Designing a minibinder against a DUF2059 domain-containing protein

The binder covers a largely helical surface of its target, a bacterial DUF2059 domain-containing protein. Aromatic and aliphatic side chains line this surface, alongside an arginine and several glutamines.

Target sequence: MNLIRSIALTLLCSAPLTAQAQIYTDDLSRCLVESSTHQDKLTLVRWMFSAMALHPSVQSMASINADQRDQANQEVAGLFMQLTTERCLPQLQNAVKYEGPMAMQASFRILGQVAAQELFANPEVKQGMAGLQQHMDNERLQQVLKPLLSQ

Starting binder, with 72 residues and three helices: NEFKKALITFLLSLLITYATNVAREALGDSATKEELKEARKIVLEIMKEIFSDEDDLEFIEEVFEEFEKDDD

Every structure and outcome here comes from computation rather than measurement. Each mutant of the binder is compared with the working design, the best so far.

Problem: If S13A+N21L+E49K+D70E were the only difference from the start, would binding remain the same?

Solution: No, it is predicted to increase, and this becomes the working design. In helix 1, Ala13 gives up serine's hydrogen bonds to the target backbone but stays against target Arg109 and Gly112, while Leu21 keeps target Phe120 and adds Gln117. Lys49 in helix 2 hydrogen-bonds to the backbone of target Leu54, and Glu70 in helix 3 preserves a salt bridge to target Arg109. Added nonpolar packing may help, though no mutation is tested alone.

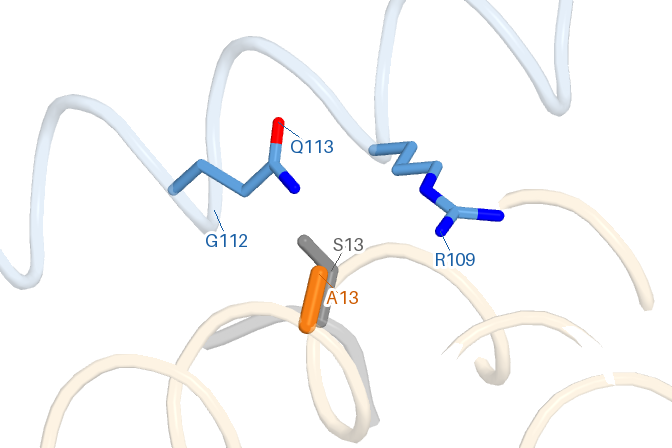
S13A beside target Arg109, Gly112 and Gln113, with the old side chain gray, the new one orange and the target's residues blue. Each close-up shows one of several predicted models, with close polar atoms joined by dashes; a bond that most other predictions lack is treated as absent in the text.

Problem: Would A6E+I46K+F59Y+F67H make a stronger or a weaker candidate?

Solution: Far weaker, the prediction suggests, with no reliable bound arrangement. Binder Ala6 normally nestles among target Phe80, Met104 and Phe108, and binder Ile46 against target Ala51 and Met52. Burying charges in these oily spots is probably costly.

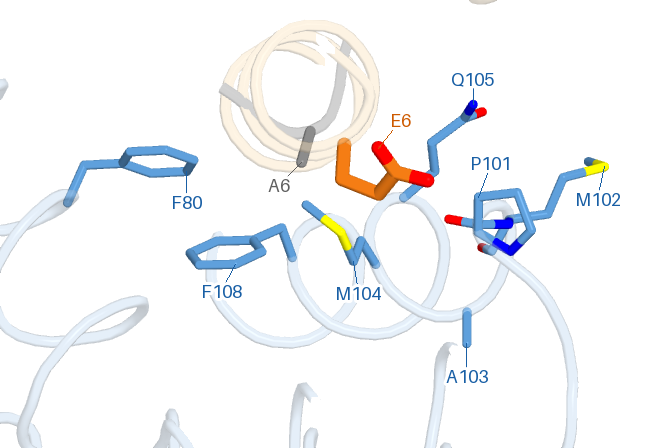
A6E, laid onto the earlier design's pose, near target Phe80, Met104 and Phe108.

Problem: Would F10L+L14P+E25R+L27V compromise the binder's hold?

Solution: Yes, the predicted hold is much poorer, and the binder's placement is uncertain. Before mutation, binder Phe10 and Leu14 both lie against target Leu44 and Gly112. Leucine shrinks the former, and proline, lacking a backbone amide hydrogen, may disrupt helix 1 at the latter.

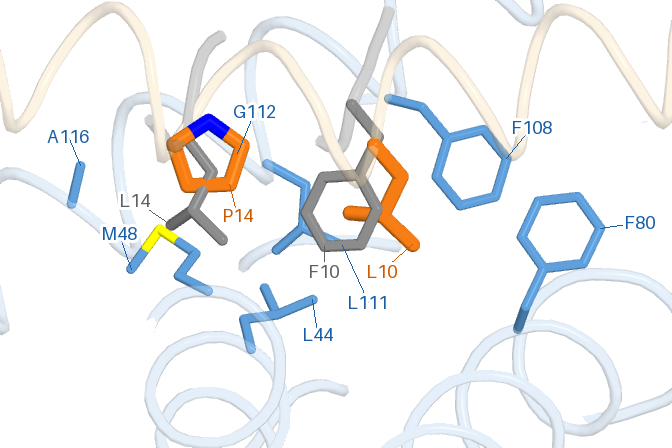
L14P and F10L near target Leu44, Met48, Phe108 and Gly112.

Problem: If F3T+K5Q+V22F+I42N were made, would binding suffer?

Solution: Yes, modelled binding suffers greatly. Binder Phe3 reaches target Phe80, Thr84, Leu92 and Met104, whereas the smaller threonine keeps only Phe80. Binder Gln5 lets go of target Gln105, and binder Asn42 of target His55. The ring at position 22 finds no new partners to compensate.

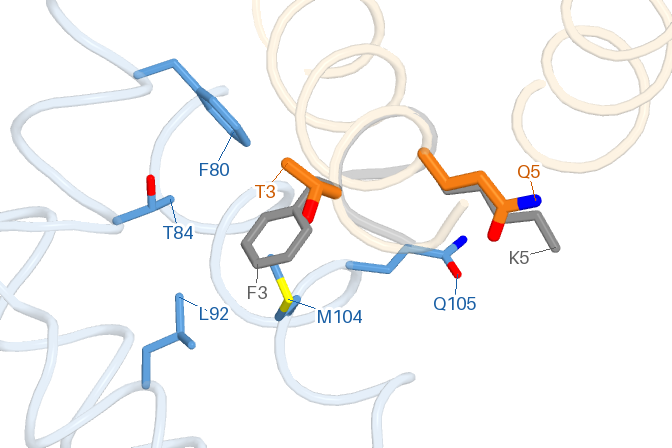
F3T and K5Q near target Phe80, Met104 and Gln105.

Problem: Is L7V+L21I+A26L+E70K likely to strengthen binding?

Solution: No, it is expected to weaken it sharply, leaving no trustworthy pose. Binder Lys70 puts a positive charge where glutamate pairs with target Arg109, so repulsion is plausible. Valine and isoleucine also favor helices less than the leucines they replace.

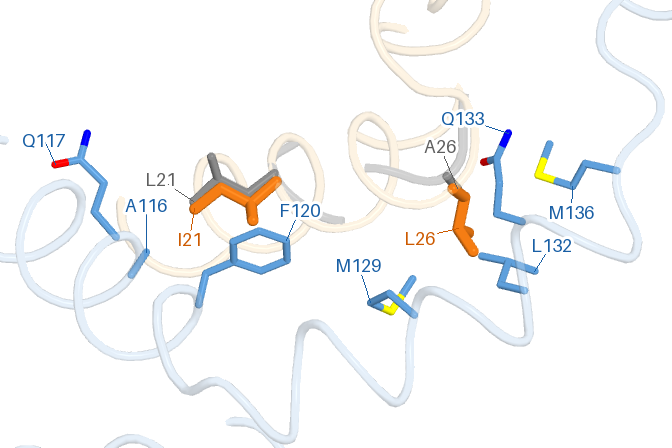
A26L and L21I, laid onto the earlier design's pose, near target Phe120, Leu132 and Gln133.

Problem: Determine whether binding rises after L11A+E34D+E45M+E66Y.

Solution: No, predicted binding falls steeply, and the new contacts are uncertain. The mutations remove side chains that cover target Trp47 (binder Leu11), hydrogen-bond to target His55 (binder Glu45) and pair with target Arg109 (binder Glu66). Any of these losses could matter.

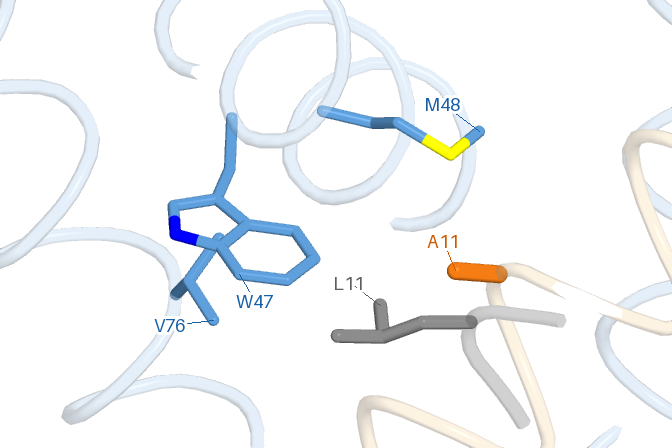
L11A near target Trp47, Met48 and Val76.

Problem: If E2M+L7F+V22A+S30L were the only change, would binding stay the same?

Solution: No, computed binding increases, and this mutant becomes the working design. Where glutamate meets only target Pro101, binder Met2 also reaches Val96 and Met104. Binder Phe7 keeps target Phe80 and adds Val76 and Ala77. Binder Ala22 loosens its contact with target Phe120 and Met129, and Leu30 in the binder's loop only grazes the target. Broader hydrophobic coverage early in helix 1 is the likeliest explanation.

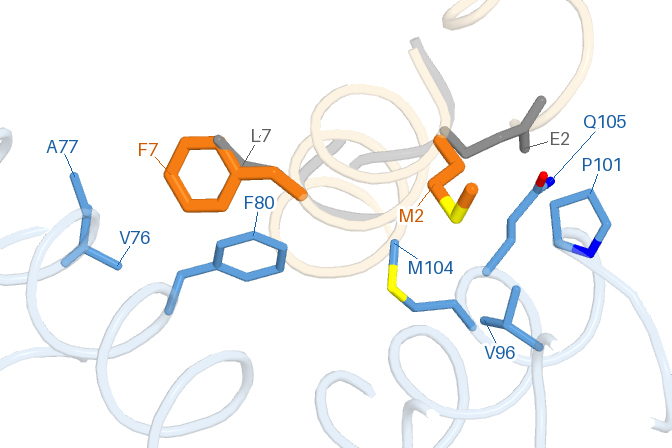
E2M and L7F near target Val76, Phe80, Val96 and Pro101.

Problem: Would A22S+A26I+G28I+V63K be a stronger or a weaker candidate?

Solution: Much weaker, by prediction. Binder Ile26 and Ile28 settle against target Leu132 and Gln133, and binder Lys63 hydrogen-bonds to target Gln105. Elsewhere, however, binder Ile50 leaves target Leu54, and binder Glu66 loses target Arg109. These mixed changes do not clearly explain so large a drop.

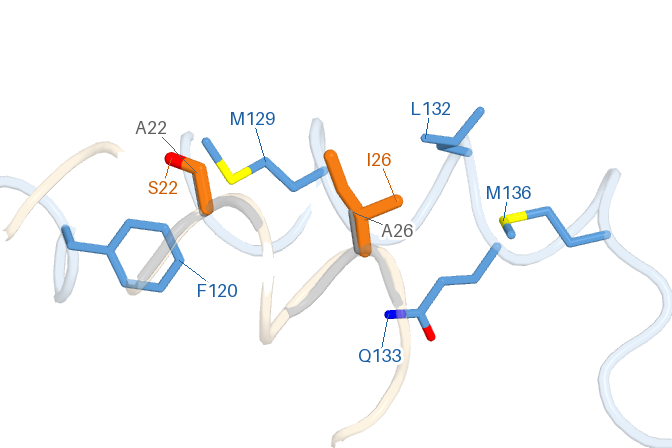
A26I and A22S near target Met129, Leu132 and Gln133.

Problem: Would T9L+F10L+T17Y+A26V loosen the binder's hold?

Solution: Yes, the modelled hold loosens severely. Binder Leu10 retains target Phe108 and Leu111 but misses Leu44 and Gly112, which phenylalanine reaches. Binder Leu9 loses target Gln105. Binder Tyr17 hydrogen-bonds to target Arg109, while that arginine's salt bridge with binder Glu66 disappears, perhaps a poor exchange.

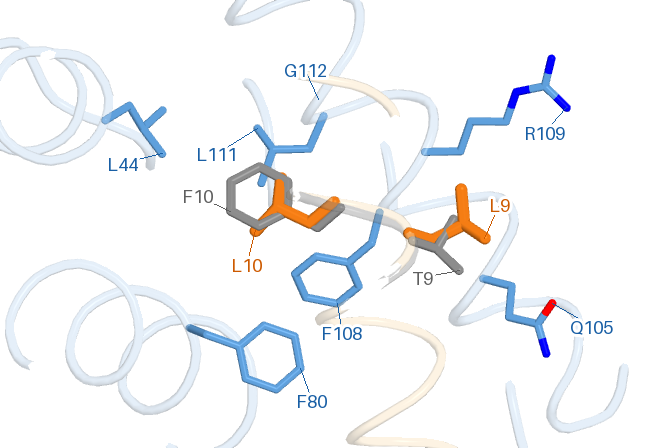
F10L and T9L near target Leu44, Phe108 and Arg109.

Problem: If F3P+F10R+L11M+I46L were made, would binding suffer?

Solution: Yes, it is predicted to suffer badly, and no dependable complex emerges. Helix 1 loses the rings of Phe3 and Phe10, and arginine would bring a charge among target Leu44, Phe108 and Leu111, probably an unfavorable setting.

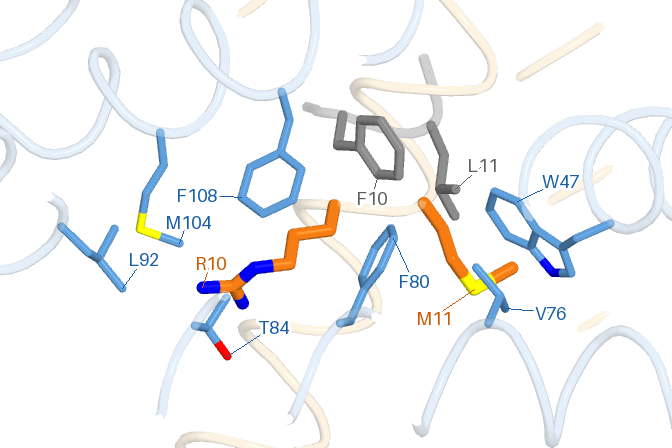
F10R and L11M with target Trp47, Phe80 and Phe108.

Problem: Is F7L+A13S+K49E+E70D likely to strengthen binding?

Solution: No, restoring these starting residues weakens predicted binding. Binder Leu7 loses target Val76 and Ala77, and binder Glu49 merely brushes target Leu54. Binder Ser13 regains hydrogen bonds to the backbone of target Arg109 and Gln113, but these apparently cannot offset the lost packing.

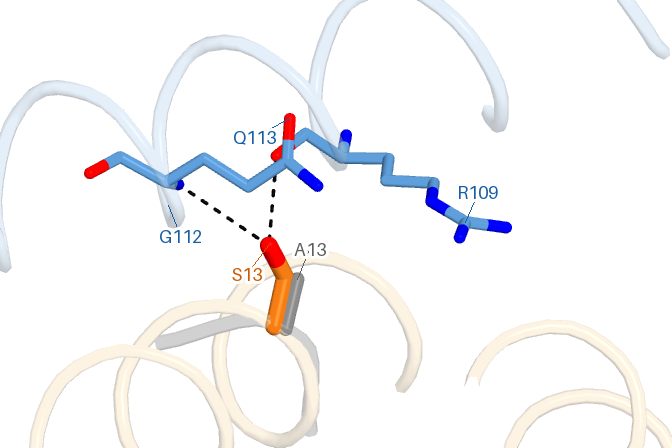
A13S beside target Arg109, Gly112 and Gln113.

Problem: Determine whether binding rises after F10I+I42Q+I50F+E70D.

Solution: No, computed binding plunges, with no clear docking position. Binder Phe10 again loses its ring, while a bulkier residue replaces binder Ile50 beside target Trp47 and Leu54. Aspartate at position 70 is a less likely cause, since it pairs with target Arg109 in other designs.

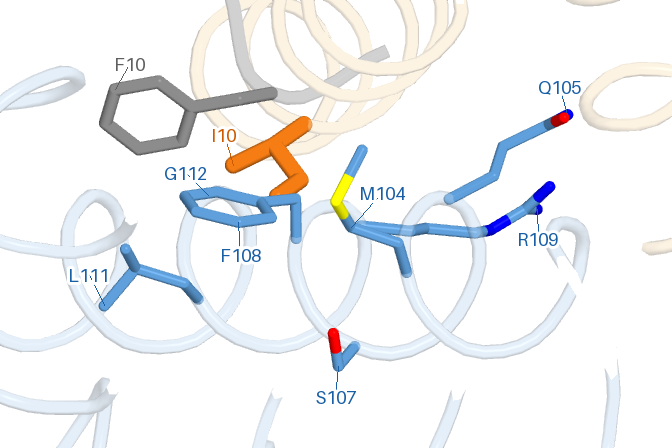
F10I, laid onto the earlier design's pose, near target Phe108, Leu111 and Gly112.

Problem: If M2F+L21Y+K49N+E70Y were the only difference, would binding remain the same?

Solution: No, it is expected to decrease greatly. Binder Tyr21 gains a hydrogen bond to target Gln117, but binder Phe2 keeps only target Pro101, perhaps fitting less readily than flexible methionine. Binder Asn49 and Tyr70 lose steady contact, giving up target Leu54 and a salt bridge to Arg109.

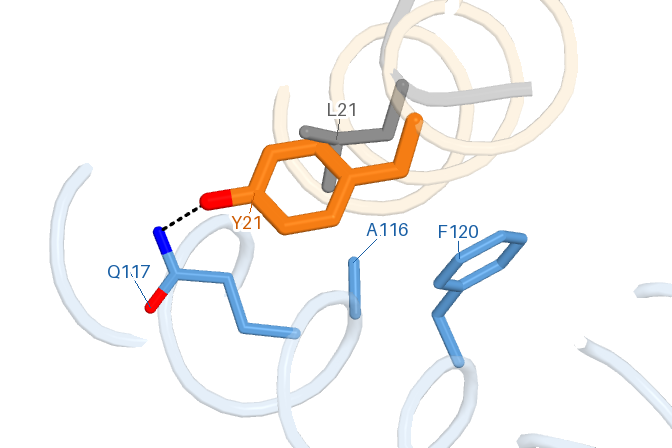
L21Y near target Ala116, Gln117 and Phe120.

Problem: Would F7Y+L14K+E25D+L30K give a stronger or a weaker candidate?

Solution: Far weaker in the model, which cannot place it reliably. Binder Leu14 sits amid target Leu44, Trp47, Met48, Ala115 and Ala116, where lysine would probably bury an unpaired charge.

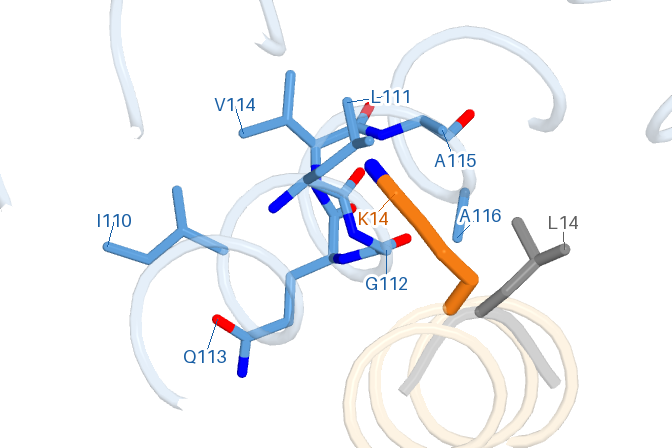
L14K, laid onto the earlier design's pose, near target Gly112, Ala115 and Ala116.

Problem: Would L14F+L15M+L21N+L30G compromise the hold on the target?

Solution: Yes, the predicted hold weakens. Binder Phe14 gains target Gly112 and Leu119 but loses Trp47, binder Met15 keeps leucine's partners, and binder Asn21 loses target Gln117. Binder Lys49 and Ile50 both leave target Leu54, suggesting that extra bulk at position 14 may displace helix 2.

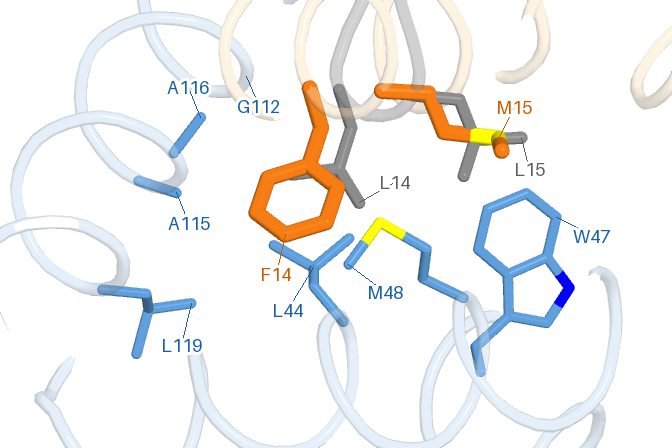
L14F and L15M near target Trp47, Met48 and Leu119.

Problem: If L14W+L21I+I46M+E70W were made, would binding suffer?

Solution: Yes, modelled binding suffers heavily. Binder Trp14 reaches farther, to target Val45 and Leu119, yet helix 2 loses its packing at positions 46, 49 and 50, again consistent with crowding. Binder Trp70 also forfeits the salt bridge to target Arg109.

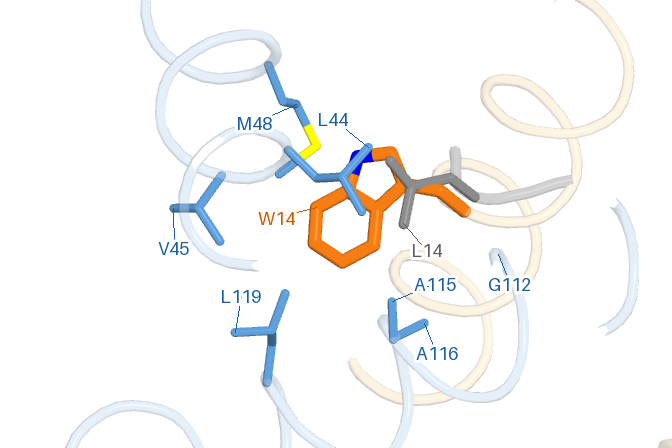
L14W near target Leu44, Val45, Met48 and Leu119.

The best design overall carries S13A+N21L+E49K+D70E and E2M+L7F+V22A+S30L. It is predicted to bind far better than the start, with a confidently modelled interface.

Final sequence: NMFKKAFITFLLALLITYATLAAREALGDLATKEELKEARKIVLEIMKKIFSDEDDLEFIEEVFEEFEKEDD

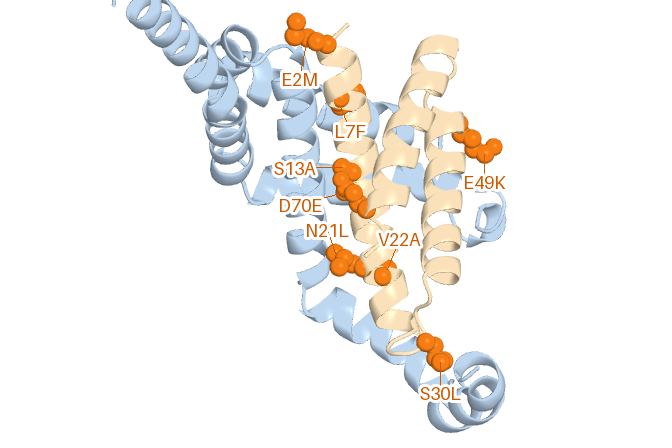
The final complex, with the target pale blue, the binder pale orange and side chains that differ from the start as orange spheres.

Because the mutations come in groups, preferences at single positions are inferences. The predictions favor a hydrophobic face along binder helix 1: flexible Met2, aromatic Phe3, Phe7, Phe10 and Tyr18, leucines at 11, 14, 15 and 21, and small alanines at 6 and 13. In helix 2, they favor Ile42 and Glu45 by target His55, with Ile46, Lys49 and Ile50 covering target Trp47, Ala51, Met52 and Leu54. In helix 3, they favor acidic residues at 66 and 70 facing target Arg109.

They disfavor charges at binder positions 6, 10, 14 and 46, proline within helix 1, smaller side chains at 3 and 10, bulky rings at 14, and new contacts gained at the expense of helix 2 packing or the salt bridges.